How can a small helical protein cover a patch of greasy side chains while also satisfying the polar groups scattered among them? This site on the BolA-like protein from Trypanosomatidae presents aromatic rings, aliphatic side chains, histidines and exposed backbone across its helices, strands and loops. Burying nonpolar surface is generally favorable, but a polar group that loses its water needs a new partner.

Target sequence: MFRVAPRLLAAYTAADIQAKLESSEALKPVQSVRVVDVSAGCGSFFNIDIVSPVFQGKSLIQQHRLVNSVLEEEISTIHGFTLNTKSK

Starting minibinder, 89 residues: SFLAIYKRVILDMIRRLSRRIRAPGAPAPEELRRELDLVERRETAAMERLFRERRGGGDRAEREEFEVAMWNLQNSFRVLRRDIAALEQ

Predicted complex (target, then binder):
Amino acid sequence: MFRVAPRLLAAYTAADIQAKLESSEALKPVQSVRVVDVSAGCGSFFNIDIVSPVFQGKSLIQQHRLVNSVLEEEISTIHGFTLNTKSK
Amino acid sequence: SFLAIYKRVILDMIRRLSRRIRAPGAPAPEELRRELDLVERRETAAMERLFRERRGGGDRAEREEFEVAMWNLQNSFRVLRRDIAALEQ
Repeated sequence: MFRVAPRLLAAYTAADIQAKLESSEALKPVQSVRVVDVSAGCGSFFNIDIVSPVFQGKSLIQQHRLVNSVLEEEISTIHGFTLNTKSK
Repeated sequence: SFLAIYKRVILDMIRRLSRRIRAPGAPAPEELRRELDLVERRETAAMERLFRERRGGGDRAEREEFEVAMWNLQNSFRVLRRDIAALEQ
């Protein structure tokens, strides 16, 4: 049997990330969240789409920084993500 | 856009590096760190060159996309270095 690499780096699912974004006080009200694991379920790469009026009046950097602050723990363990923020 | 470059080019490279770090027979951690340093410097310089060469240098939206892409690039390499450090534990 081949030795398998450790799985220490796949700590979060798309559902975990979605739930965290939807429950975050900093992002309320959250109109929609879509999180897709684009690493074939390995939890290494995610595409994140989030719509919230909280983004209105904020620059792109401010919007991304806000989401990154909510996902601080998750970002420290995943290899990459794409983030699309809209105020609708 | 610079966010699109990060999504298509940089993340694909990060995926390949991640697989390399985990692969059986991977180089020693020191060699992996040297490789990451070289790749990060190369990609950082390429992104900076692309930004300088765009005539829309006064476009605030483009500058902000560039800054976000650079932060994401740096963050991805930080995580890869944590992966290497974990191999030594």

The binder's helix 1 lies against target F45, G80 and T82, while its helix 3 runs from target L60 and I61 to H79. All structures and binding effects described here are computed, and none is measured. Each variant is made from, and compared with, the best design so far, called the parent.

## Variant 1

Weaker or stronger: the binder with E67L+R78H?

Prediction: Much weaker. In the parent, binder E67 rests against target I61, and R78 only grazes target I75 and S76. Leucine might seem a natural partner for isoleucine, but the variant has no reliable pose, so contacts cannot explain the loss. The starting design remains the parent.

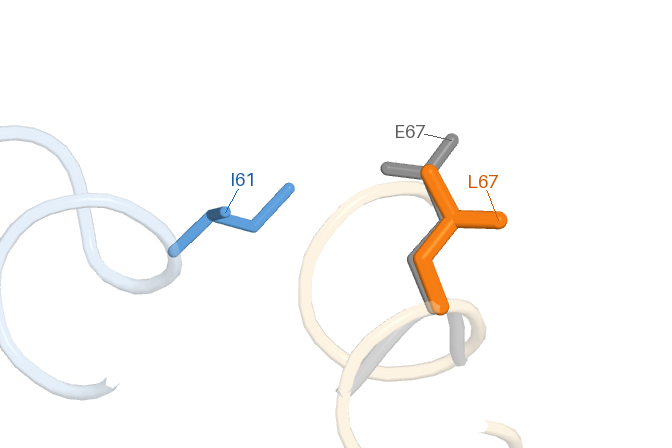
E67L laid onto the parent's pose near target I61, with the old side chain gray, the new one orange and the target's residues blue. Throughout, dashed lines are the polar contacts of just the one model drawn; only those that persist from model to model count as bonds in the text.

## Variant 2

The bar is a binder at least as good as the parent. Does R15W+W71I clear it?

Prediction: No, it falls short. Binder R15 originally lies against target F45, and W71 against target N68. The new side chains cannot be placed with confidence. Isoleucine may cover too little at 71, or a rigid indole may fit poorly at 15.

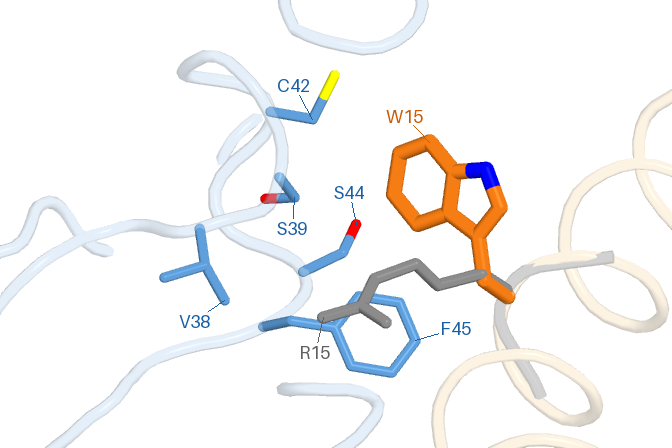
R15W beside target V38, S44 and F45.

## Variant 3

Does V68F+L80M leave the binder's affinity intact?

Prediction: No, affinity drops. The parent's V68 nestles against target I61 and H64, while L80 brushes target H79. A phenyl ring could crowd the space that valine fills, though the uncertain pose and the second mutation leave this a guess.

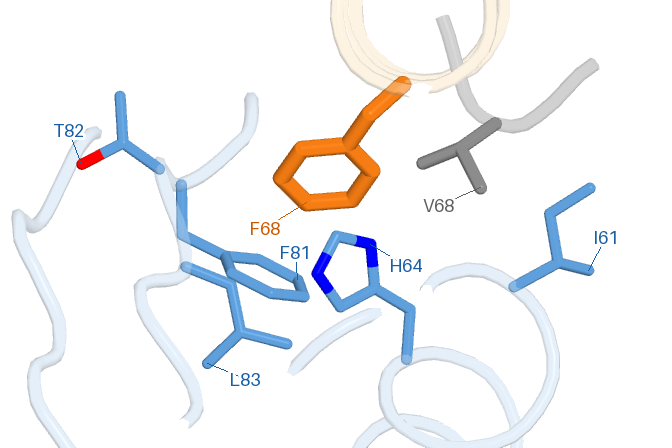
V68F among target I61, H64, F81 and L83.

## Variant 4

Is binding weaker or stronger with Y6I+V79Y?

Prediction: Far weaker. Before mutation, binder Y6 skims target H79, G80 and F81, and V79 sits against target I78 and H79. No dependable pose emerges afterward. Tyrosine may be too bulky beside that loop, and losing the ring at 6 may also cost something.

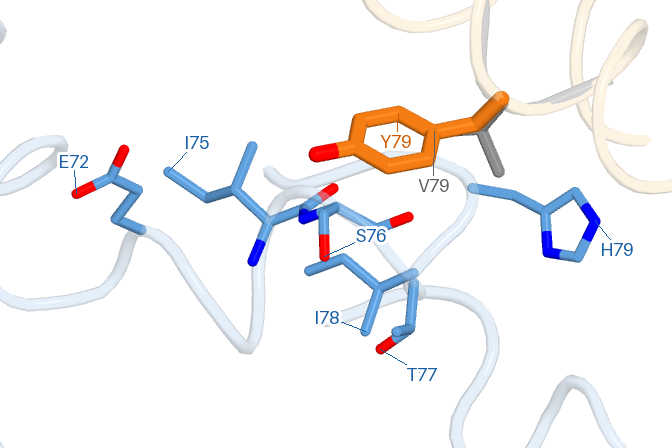
V79Y laid onto the parent's pose, near target S76, I78 and H79.

## Variant 5

Does Y6W+L11N at least match the parent?

Prediction: No, it falls far short. Binder L11 covers target F45 and G80 in the parent, where Y6 makes only light contact. Asparagine is plausibly a poor substitute against a phenyl ring, but without a trustworthy pose its effect cannot be separated from the tryptophan's.

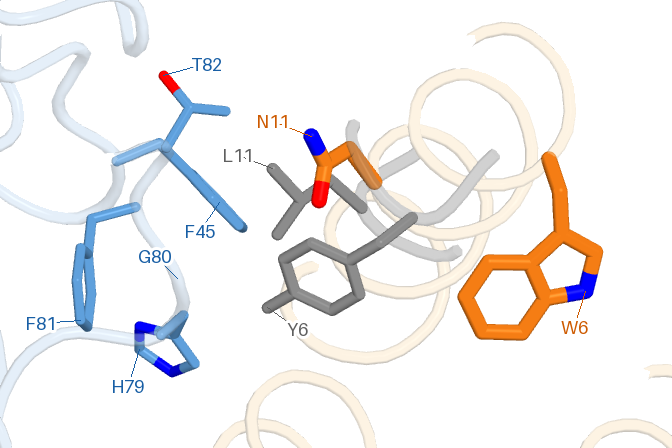
L11N and Y6W laid onto the parent's pose, near target F45, G80 and F81.

## Variant 6

Does affinity survive V79S+L80N undiminished?

Prediction: No, it drops. The binder's V79 meets target I78 and H79, with L80 at the fringe of the same histidine. Making both polar probably removes useful nonpolar cover from this loop, although the variant's own contacts are unresolved.

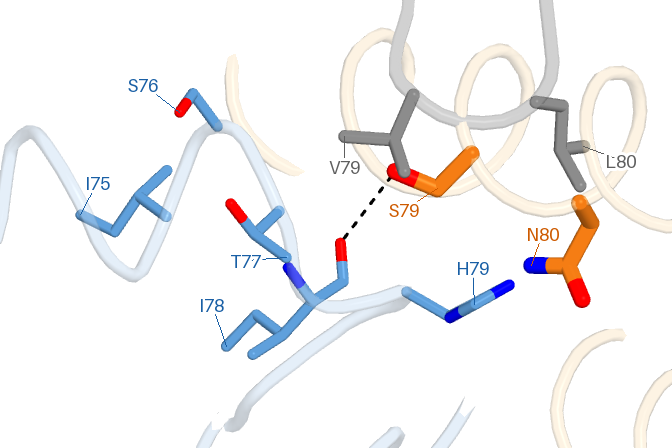
V79S and L80N alongside target I75 through H79.

## Variant 7

Weaker or stronger: the binder carrying R15W+D83L?

Prediction: Much weaker. The parent's D83 hydrogen bonds to target H79, which a leucine side chain cannot do, and R15 leans on target F45. Losing that bond is a plausible cause. However, the pose is uncertain, and R15W also appears in variant 2, so it may share the blame.

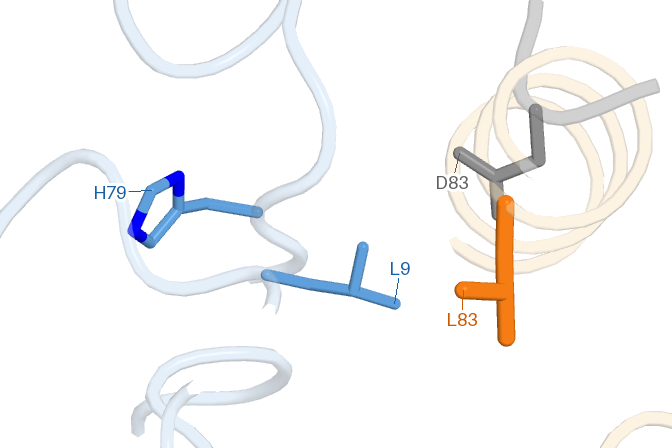
D83L near target L9 and H79.

## Variant 8

With the parent as the bar, does L3H+L11F clear it?

Prediction: No, it falls short. Binder L3 hardly reaches target L60, whereas L11 lies on target F45 and G80. Phenylalanine keeps position 11 nonpolar, so shape may matter too, but there is no reliable pose to show it. The starting design is still the parent.

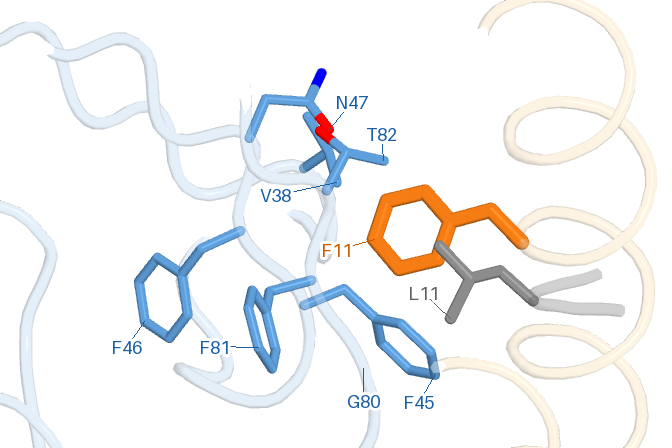
L11F facing target V38, F45 and G80.

## Variant 9

Does N72R+L80Y leave affinity intact?

Prediction: Affinity actually increases, by a large margin. Binder N72 has no steady partner, but R72 hydrogen bonds to target H64 and N68 and lies against F81. Binder Y80 settles onto target H79, which leucine only brushes.

The pose also shifts. Binder Y6 and K7 gain contact with target F45, and K7 bonds to target N47, while binder R15, L11 and E64 lose target F45, G80 and I61, respectively. Both larger side chains appear to reach underused surface, and neither earns sole credit. This variant becomes the parent.

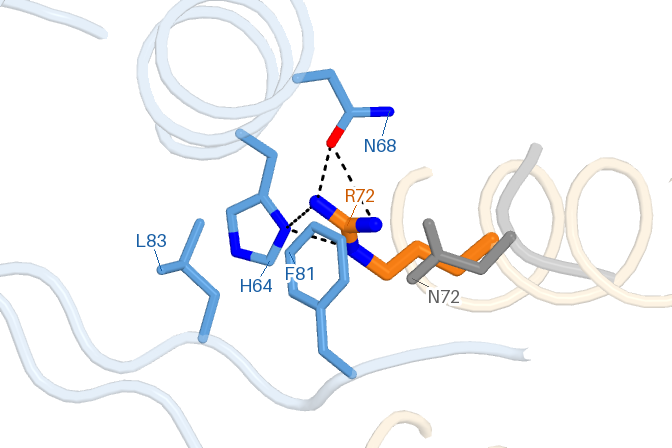
N72R with target H64, N68, F81 and L83.

## Variant 10

Is the binder weaker or stronger with L3Q?

Prediction: Stronger. Binder L3 only grazes target H64, whereas Q3 rests on target T82 and hydrogen bonds to the backbone of L83. Binder Y6 also gains a bond to the backbone of target F81, and some helix 3 contacts rearrange. Glutamine's amide likely suits a strand edge whose backbone groups need partners. L3Q is carried forward.

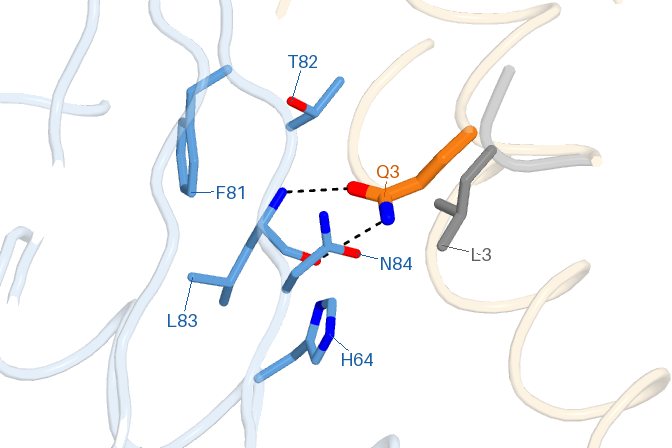
L3Q beside target H64, F81, T82 and L83.

## Variant 11

Is R72I at least as good as the parent?

Prediction: No, it falls short. Binder I72 gives up arginine's hydrogen bonds to target H64 and N68 and scarcely reaches F81. A short, branched side chain seems to replace neither the polar contacts nor the packing, and gains near target S59, L60 and I61 do not compensate.

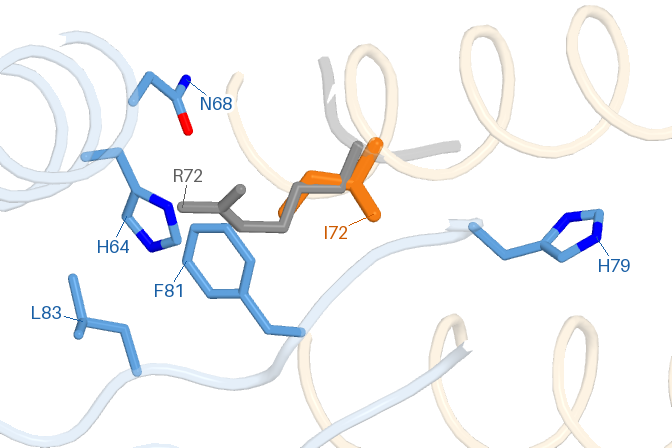
R72I near target H64, N68, H79 and F81.

## Variant 12

Does E64D+R72L preserve the binder's affinity?

Prediction: It does more than that: affinity increases. Binder D64 stays against target L60 and I61 but loses glutamate's bond to the L60 backbone. Binder L72 loses the bonds to target H64 and N68, yet unlike isoleucine it keeps contact with F81. Binder E65 and W71 also gain target L60 and I75, respectively.

Nonpolar fit may outweigh these hydrogen bonds, although neither mutation is tested alone. Both enter the parent.

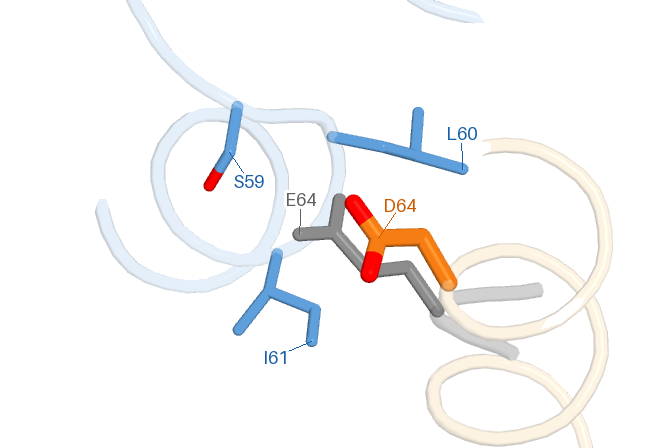
E64D next to target S59, L60 and I61.

## Variant 13

Weaker or stronger: the binder with Y80L+D83K?

Prediction: Neither, it is about the same. Binder L80 keeps tyrosine's contact with target H79. Binder K83 still hydrogen bonds to that histidine and also reaches the backbone of target T77, while binder K7 loses its bond to target N47. Histidine can donate or accept hydrogen bonds, which may explain the tolerated charge reversal. The parent is unchanged.

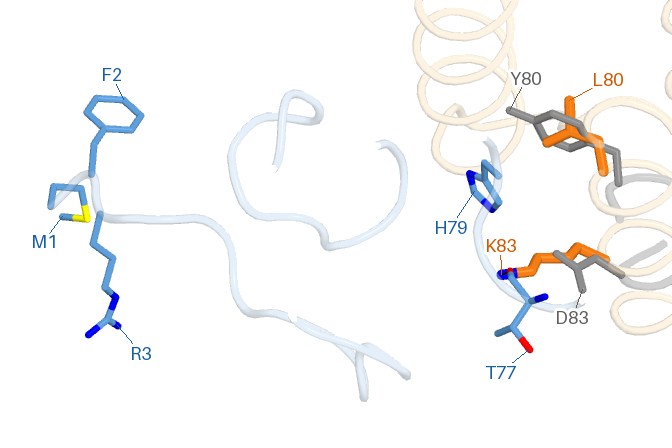
D83K and Y80L near target T77 and H79.

## Variant 14

Does L11F+I14H meet the standard the parent sets?

Prediction: No, it misses by a wide margin. Binder F11 keeps target F45 and adds V38, but H14 largely gives up isoleucine's contacts with target S44 and H79. The bond from binder K7 to target N47 also disappears. Lost packing at 14, extra bulk at 11, or both could be responsible.

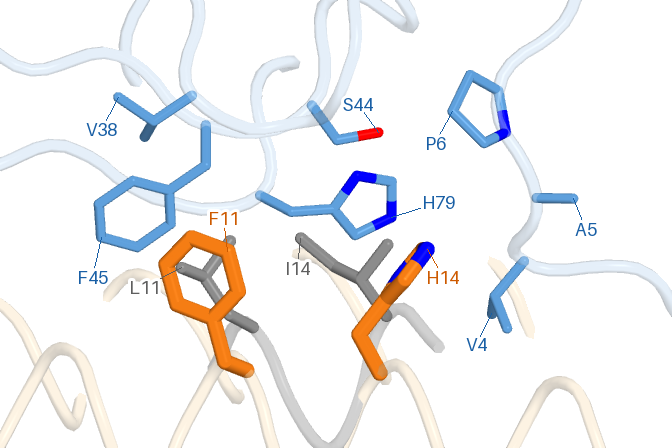
I14H and L11F with target V38, S44, F45 and H79.

## Variant 15

Does L72V leave affinity intact?

Prediction: No, affinity drops. Binder L72 reaches target F81, whereas V72 merely skims target H79. Binder W71 also loses target I75. Together with R72I, this suggests that side chains branching close to the backbone fail to reach the F81 ring. Their lower helix propensity may contribute.

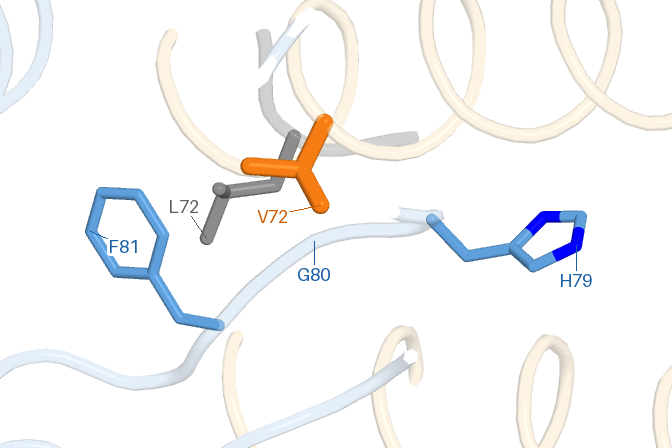
L72V beside target H79, G80 and F81.

## Variant 16

Is binding weaker or stronger with L11R+D64L?

Prediction: Far weaker. In the parent, L11 covers target F45, and D64 sits against target L60 and I61. The variant cannot be placed reliably. A charge may be unwelcome in the nonpolar cluster around F45, and leucine may suit the start of the target's helix less well than an acidic side chain.

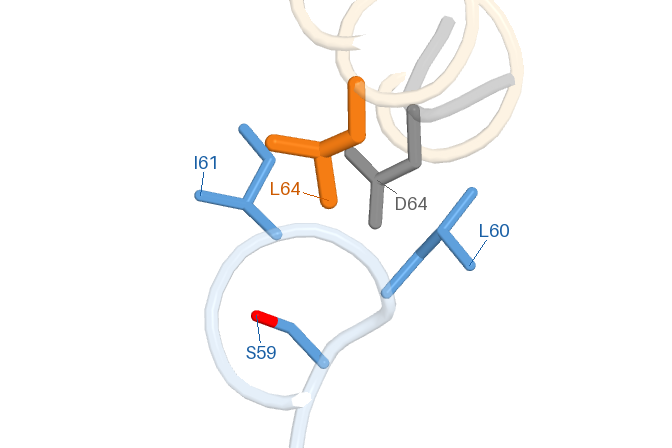
D64L by target S59, L60 and I61.

## Variant 17

Does I10Y+R82Y at least equal the parent?

Prediction: No, it falls short. Binder Y10 retains isoleucine's contact with target F45 and adds packing and a hydrogen bond to target H79. Binder Y82, however, finds no steady partner, whereas arginine bonds to the backbone of target S76. That loss may outweigh any gain at 10.

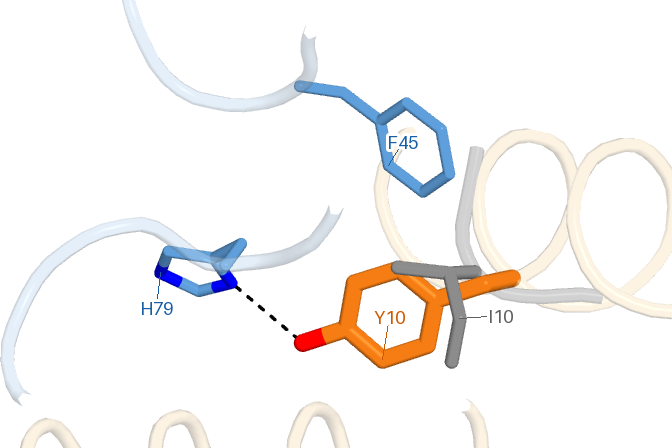
I10Y with target F45 and H79.

## Variant 18

Is affinity intact after Q3L+D64Q?

Prediction: No, it drops. Binder Q64 keeps target L60 and I61 and regains the bond to the L60 backbone. Binder L3 loses target T82 and the bond to the L83 backbone. Since variant 10 isolates the benefit of Q3, the reversion is the likelier cause.

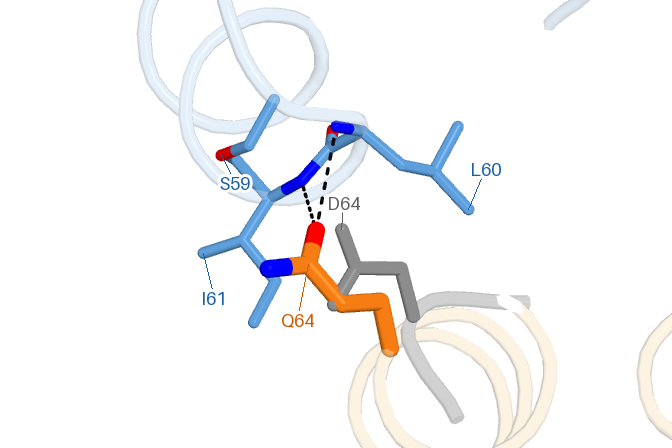
D64Q alongside target S59, L60 and I61.

## Variant 19

Weaker or stronger: the binder with E65D+L72F?

Prediction: Much weaker. Shortening binder E65 to aspartate leaves it almost out of reach of target L60. Binder F72 keeps target F81 and adds L83, so contacts alone hardly explain so large a loss. The ring may be too bulky, but it is not tested separately. The parent stands.

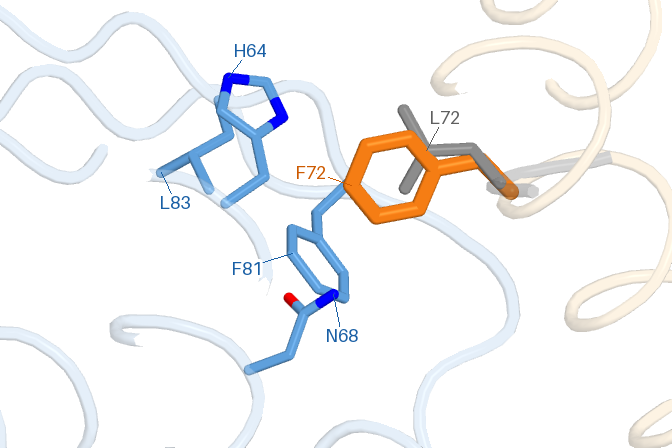
L72F among target H64, N68, F81 and L83.

## What the target asks of a binder

The best design is variant 12, which carries L3Q+E64D+N72L+L80Y relative to the start. It is predicted to bind far better than the starting design, and its interface is modelled with confidence.

Final sequence: SFQAIYKRVILDMIRRLSRRIRAPGAPAPEELRRELDLVERRETAAMERLFRERRGGGDRAERDEFEVAMWLLQNSFRVYRRDIAALEQ

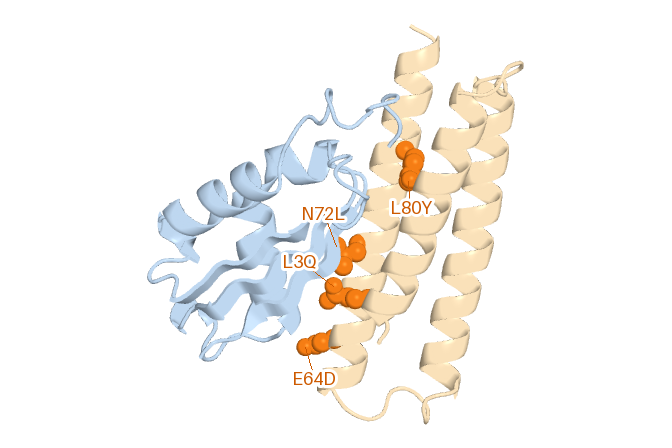
The whole final complex, with the target pale blue, the binder pale orange and the side chains that differ from the start as orange spheres.

On binder helix 1, the predictions favor glutamine at 3 to bond with the target's strand backbone. They also favor keeping Y6, K7, I10 and L11 around target F45, with I14 against target S44 and H79. Polar, charged and aromatic replacements at 11 all fare worse, though always alongside another mutation.

On binder helix 3, they favor a side chain at 72 that reaches target F81, as leucine and arginine do. Binder D64, E65, E67 and V68 cover target L60 and I61, and W71 spans target N68, I75 and F81. Around target H79, the favored arrangement is a compact valine at binder position 79, tyrosine or leucine at 80 and a hydrogen-bonding partner at 83. Binder N75, S76 and R82 bond to the nearby target backbone.

The predictions argue against valine or isoleucine at 72 and, less directly, against aromatic rings at 68, 72, 79 and 82. Extra contacts do not guarantee a gain: the computed preference is for nonpolar side chains of fitting shape, flanked by polar groups that meet the target's exposed backbone.